Designing a minibinder for RNA pyrophosphohydrolase from Pseudomonas putida

Target sequence: MIDPDGFRPNVGIILTNDAGQVLWARRINQDAWQFPQGGINPDETPEDALYRELNEEVGLERDDVEILACTRGWLRYRLPQRLVRTHSQPLCIGQKQKWFLLRLVSNEQRVRMDLTGKPEFDGWRWVSYWYPLGQVVTFKREVYRRALKELAPRLLTRD

Starting binder: QELDEFLRRMFEVFREDFDFFLDMMKRVDDDDTEEGRRMIRRFLRMFANAIAEFLEEFRRFLR

Co-folded model of the target and the binder:
């Protein structure tokens, strides 16, 4: 549901391994990489959307991960004007996201990106925690910086 | 031009990494040296991975 300010609610997924690396995914048929993300449906909590997107885009089940943290508020980015669909009502000018830090507790071979009929990604790899900040498309960079910064303490303080 | 942008972005990445580590070290109790050692070891593993990534990316500009 797009809010009165034109932002669509969304969740972002930062999946970590025991080395503190994060899953970095390649968009299908593109040399463009991002964290998995997806919209929150009107009847979902952010956590509901998290698990649905985790399964749809990454092929993992609830028991495959542990939630370490979630960002406290909404982090917003605006779409570049070329991506705004001016014919849509209500008009969507950007996304507002809650970000989840997850620990993978299953074998990484369980990661599957080909389970849906319309996969978002065609590959993935582990990268260092801050690497995505240097690679992500410019209009998402500040949201990535804020999410990574807010969630980072949970990487060092957990056992 | 591409090298300059790459270096600027990578310096930003390392700045965040170091700032994060320094902030976490401020939170370590002076009396809990085991927690401090565990945090340092974990940071060093993460940082080593970041260095390896940087070197691989940087080599593309040397070829």

All structures and outcomes here are computed, and no affinity has been measured.

1. Does V13F+D17F show enhanced affinity over the reference (the best design so far, initially the starting binder)? Prediction: no, diminished. Both helix 1 positions already touch the target's Trp130, and Phe13 now also reaches the target's Ser128 and Tyr131. However, the binder's Glu57 loses its salt bridge to target Arg125 and its packing against Tyr131. The added bulk may disturb how helix 2 sits.

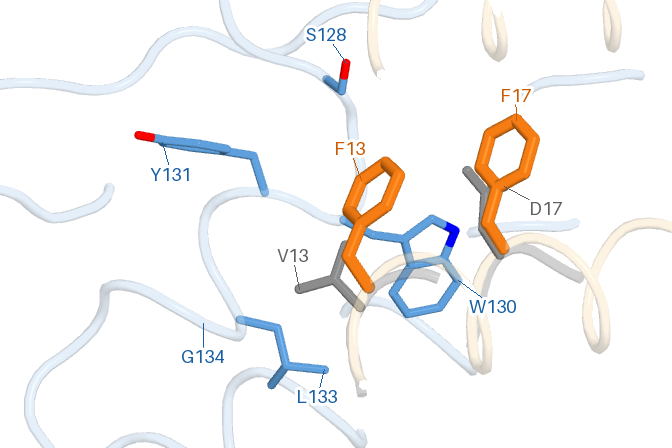
V13F+D17F near target Ser128, Trp130 and Tyr131, with old side chains gray, new ones orange and target residues blue. Each close-up shows one of several predicted models, with close polar atoms joined by dashes; the text counts only contacts that most of the models share.

2. Does N49F+E53D help, hurt or make no difference? Prediction: it is neutral. On helix 2, Phe49 rests against the target's Ala19, Gln21 and Ser128, where asparagine made little contact. The shorter Asp53 keeps the hydrogen bonds to Ser128 and gains a salt bridge to target Arg125. These additions bring no clear benefit, so the reference stays.

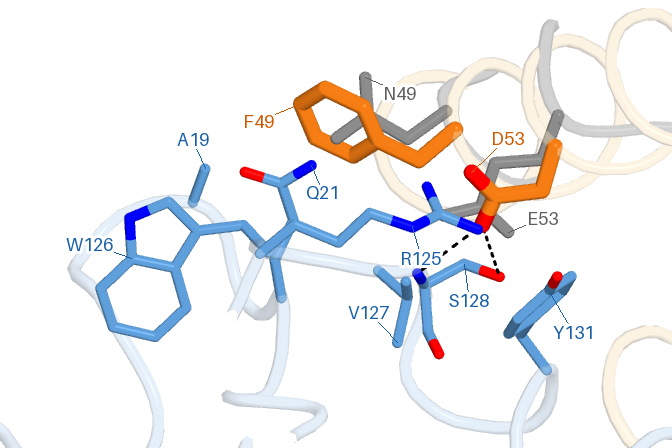
N49F+E53D near target Ala19, Gln21, Arg125 and Ser128.

3. Does V13Q+E16Q improve binding to the target? Prediction: no, it makes binding worse. Gln13 adds a hydrogen bond to target Ser128, while Gln16 stays against target Trp130 and Leu133 but gives up the salt bridge to Arg145. The binder's Asp17 loses touch with Trp130. Polar amides may suit this greasy patch poorly, though neither change is tested alone.

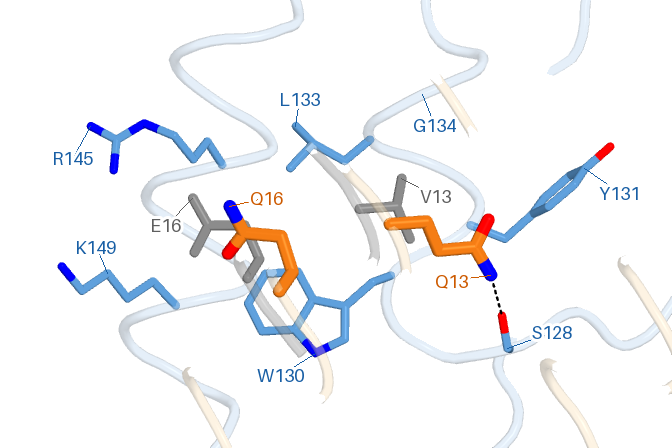
V13Q+E16Q near target Ser128, Trp130, Leu133 and Arg145.

4. If the binder carried E16V, would its binding get stronger? Prediction: yes, it would. Valine also forgoes the salt bridge to target Arg145 while keeping contact with Trp130 and Leu133. The bridge is therefore dispensable, and a small hydrocarbon probably suits these nonpolar neighbors better than a carboxylate. This design becomes the reference.

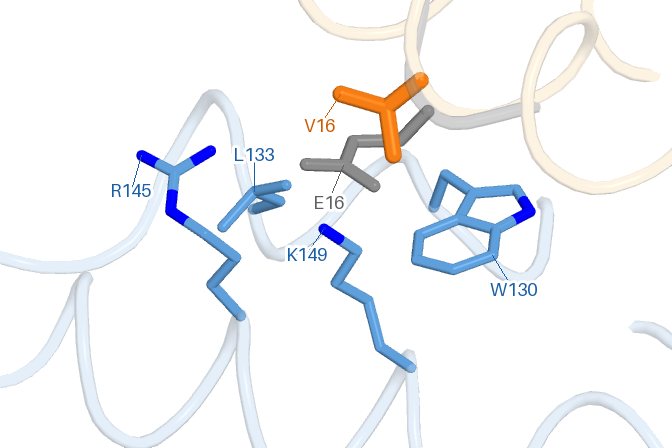
E16V near target Trp130, Leu133 and Arg145.

5. Does M46Q strengthen or weaken the complex? Prediction: it weakens it greatly. Met46, on helix 2, lies against the target's Gly20, Leu155 and Leu156, which glutamine only grazes. The side chains are similar in length, so the likely cost is replacing a nonpolar tip with an amide that prefers water.

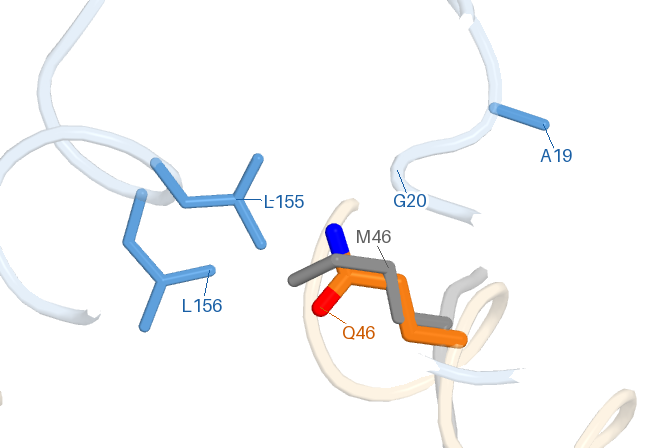
M46Q near target Gly20, Leu155 and Leu156.

6. Does D17A+R42N+N49Q show enhanced affinity over the reference? Prediction: no, comparable. Ala17 still touches target Trp130. Asn42 keeps arginine's hydrogen bonds to the target backbone at Leu156 and Arg158 and adds one at Leu155, while Gln49 bonds to the backbone of target Ala19. Meanwhile the binder's Met46 loses contact with target Gly20 and Leu155, perhaps offsetting the gains. The reference stays.

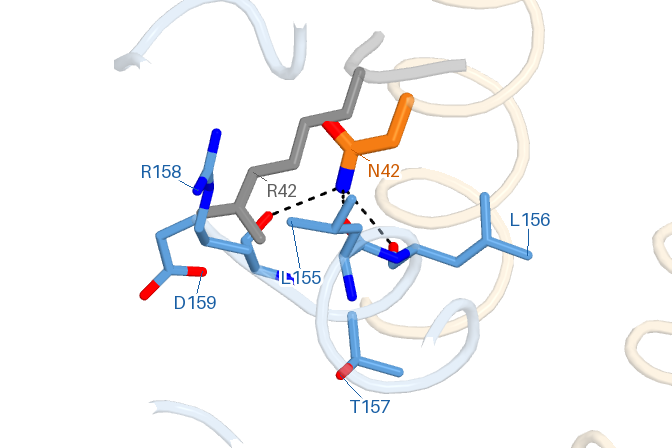
R42N near target Leu155, Leu156 and Arg158.

7. Does M46Q+E53N help, hurt or make no difference? Prediction: it hurts badly. Glu53 hydrogen-bonds to target Ser128 in the reference, but the variant cannot be placed reliably, so its contacts are unknown. M46Q is very damaging alone and could account for this result, which says little about Asn53.

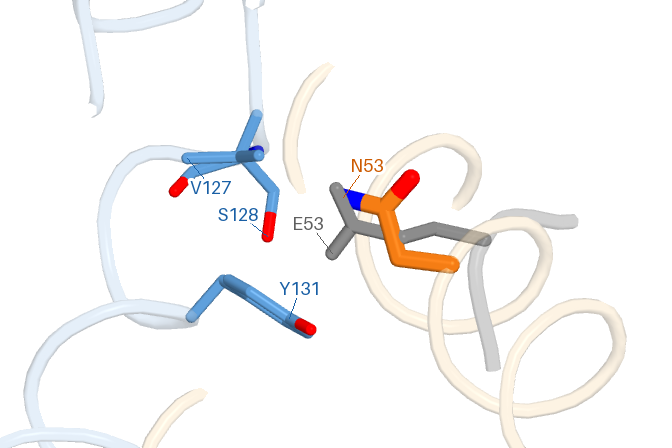
E53N near target Val127, Ser128 and Tyr131.

8. Does F20A improve binding to the target? Prediction: no, it makes binding much worse. The Phe20 ring on helix 1 spans the target's Trp130, Ala152, Pro153 and Leu156. With only a methyl group there, no dependable binding arrangement emerges. This particular reference apparently relies on the ring's nonpolar coverage.

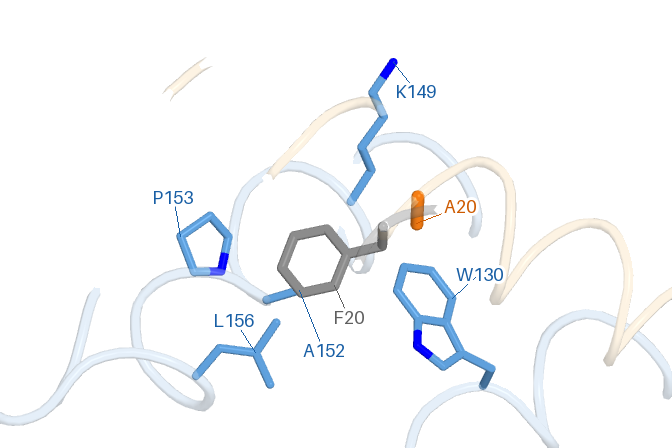
F20A near target Trp130, Ala152, Pro153 and Leu156.

9. If the binder carried D19E+R42N+M46Q, would its binding get stronger? Prediction: no, it would weaken sharply. The binder's position on the target becomes uncertain. Its Asp19 has no lasting target contact to lose, and R42N is tolerated in design 6, so suspicion again falls on the loss of nonpolar Met46.

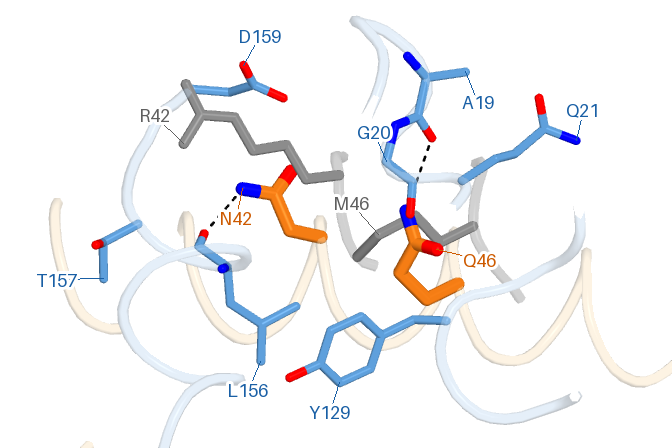
R42N+M46Q near target Ala19, Gly20 and Leu156.

10. Does R9D+A50N strengthen or weaken the complex? Prediction: it weakens it greatly, leaving no trustworthy model. In the reference, Arg9 touches target Gly134 near the positive Arg141, and Ala50 just brushes target Ser128. An acid near Arg141 might look attractive, but aspartate has less reach, and asparagine may fit poorly at 50. The contacts cannot settle the cause.

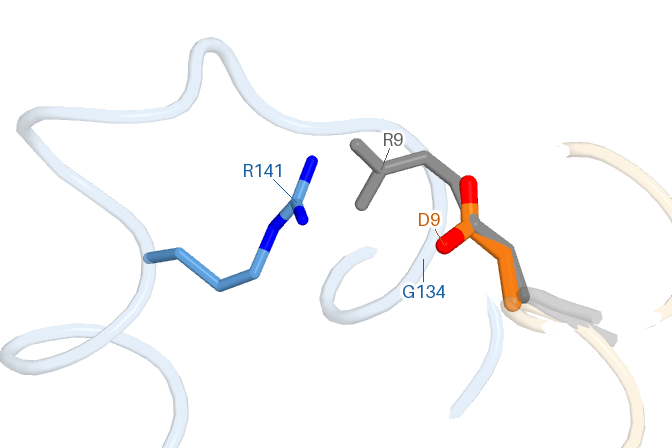
R9D near target Gly134 and Arg141.

11. Does F20L+R45Y+E57P show enhanced affinity over the reference? Prediction: no, greatly diminished, with the binder's placement unresolved. Leucine shrinks the side chain facing target Trp130, and tyrosine replaces an arginine that hardly meets the target. Proline cannot reproduce Glu57's bonds to target Arg125 and Tyr131 and may also distort helix 2. The effects cannot be separated.

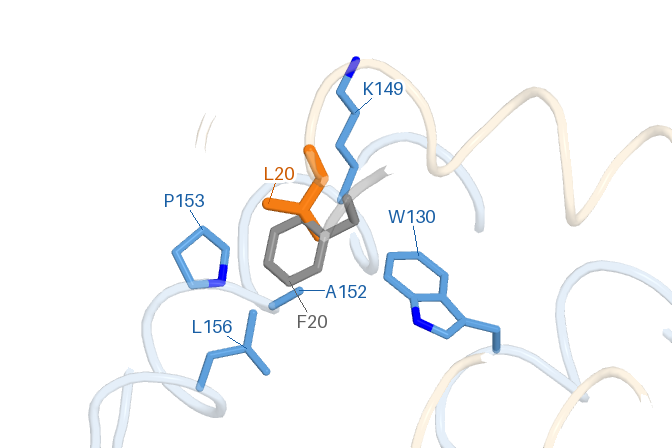
F20L near target Trp130, Pro153 and Leu156.

12. Does D19E+R42N+E53N help, hurt or make no difference? Prediction: it helps. Glu19 has no persistent target contact. Asn42 bonds to the target backbone at Leu155, Leu156 and Arg158, and removes a positive charge near Arg158. Asn53 keeps the bond to target Ser128's backbone, though not its side chain, and the binder's Met10 and Val13 gain contact with target Tyr131. No single change can be credited, but all appeared earlier alongside M46Q, further implicating that change. This design becomes the reference.

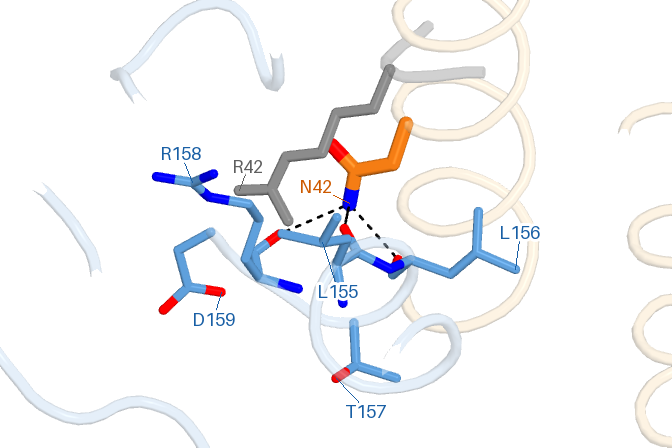
R42N near target Leu155, Leu156 and Arg158.

13. Does E35L+A50T improve binding to the target? Prediction: yes. Leu35 settles against target Thr157, where glutamate had no regular partner. Thr50 turns a glancing contact with target Ser128 into a hydrogen bond, and the binder's Glu12 gains a salt bridge to target Arg145. Either the added packing or the well-placed hydroxyl could be responsible. Both changes enter the reference.

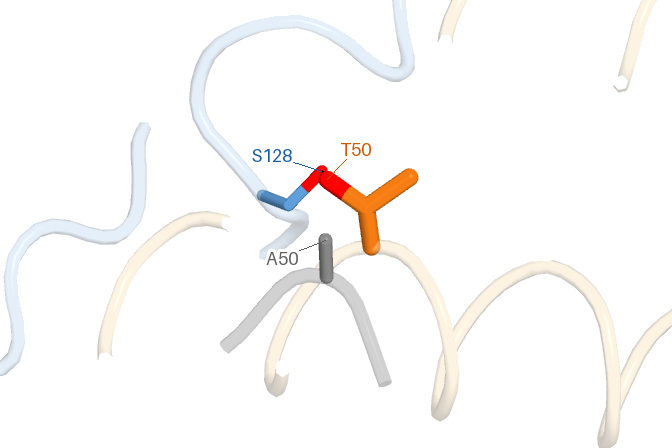
A50T beside target Ser128.

14. If the binder carried M39D+N42D+M46E, would its binding get stronger? Prediction: no, it would weaken sharply, and no reliable complex is found. In the reference, Met39 touches target Leu156 and Thr157, and Met46 now lies against target Tyr129 and Trp130. Burying acids there is probably costly. Aspartate also lacks the amide hydrogens that Asn42 can donate to the target backbone.

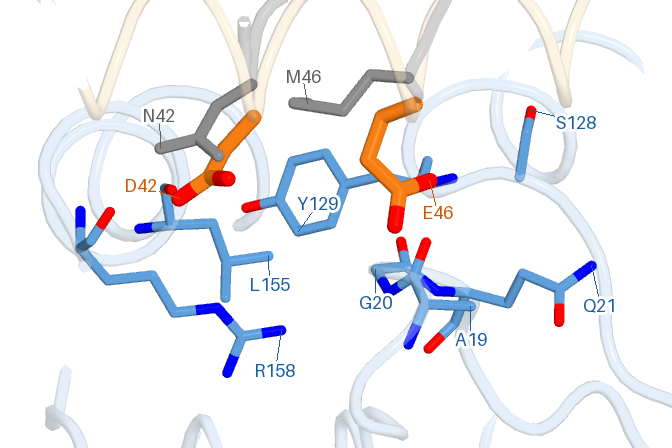
N42D+M46E, laid onto the earlier design's pose, near target Gly20, Tyr129, Leu155 and Arg158.

15. Does F20V+M39F+N42Y strengthen or weaken the complex? Prediction: it weakens it. Val20 keeps target Trp130 and meets Lys149 but loses Ala152, Pro153 and Leu156. Phe39 touches the same residues as methionine. Tyr42 leans on target Leu155 and Leu156 without asparagine's backbone hydrogen bonds, and the binder's Leu35 and Arg38 lose their contacts with target Thr157. A looser hold on this stretch is a plausible cause.

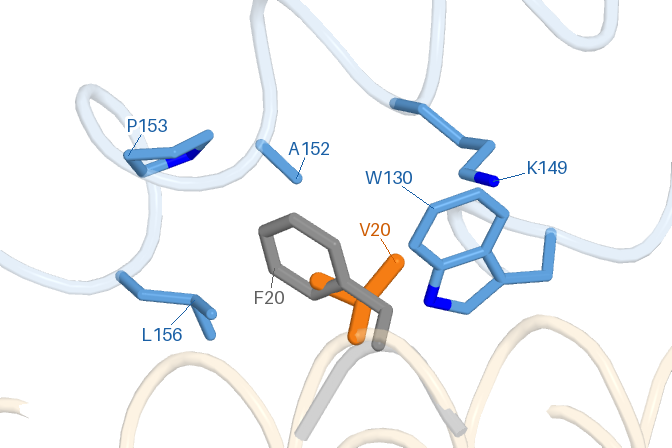
F20V near target Trp130, Lys149, Pro153 and Leu156.

16. Does R15S+D17A+F20A show enhanced affinity over the reference? Prediction: yes, enhanced. Ser15 removes a positive charge near target Arg145. Ala17 gives up a hydrogen bond to target Trp130, but both alanines touch that ring. The binder's Val13 gains contact with target Leu133, and its Val16 with Arg145 and Lys149, suggesting that helix 1 settles differently. F20A is very damaging in design 8, so the accompanying or intervening changes evidently make the ring dispensable, though which ones is unclear. All three changes are kept.

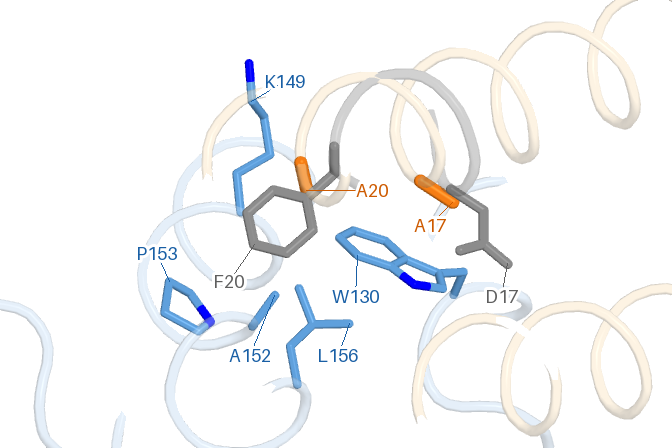
D17A+F20A near target Trp130, Lys149 and Pro153.

Design 16 is the best overall, with a confidently modelled interface and far better predicted binding than the start. It carries R15S+E16V+D17A+D19E+F20A+E35L+R42N+A50T+E53N.

Final binder: QELDEFLRRMFEVFSVAFEAFLDMMKRVDDDDTELGRRMIRNFLRMFANTIANFLEEFRRFLR

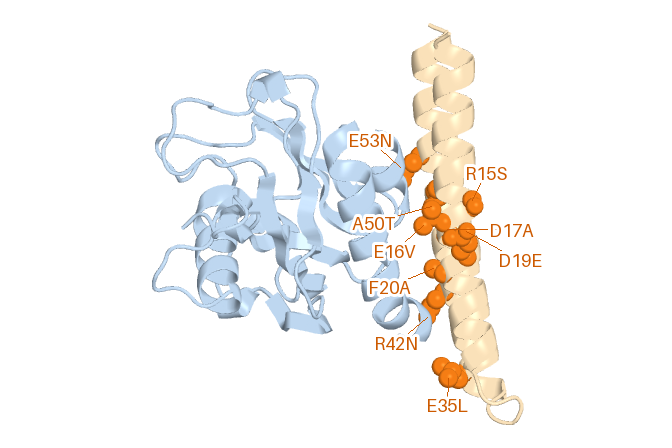
The final complex, with the target pale blue, the binder pale orange and side chains that differ from the start as orange spheres.

The predictions favor a nonpolar face around the target's Trp130 and Leu133: valine at binder positions 13 and 16, alanine at 17 and 20 in the final context, and methionine at 46. The binder's Met24, Leu35 and Met39 extend the packing to target Pro153, Leu156 and Thr157.

Around this core, the favored design uses compact polar side chains, with Asn42 bonding to the target backbone from Leu155 to Arg158, and Thr50 and Asn53 bonding to target Ser128. Its acids Glu12, Glu19 and Glu56 pair with target Arg145, Lys149 and Arg125, respectively, though these bridges are not tested individually.

The clearest thing to avoid is a polar or charged residue at binder position 46. Combinations with phenylalanines at 13 and 17, glutamines at 13 and 16, acids or aromatics at 39 and 42, aspartate at 9 or proline at 57 are also disfavored. Shrinking the binder's Phe20 is predicted to pay off only in suitable company.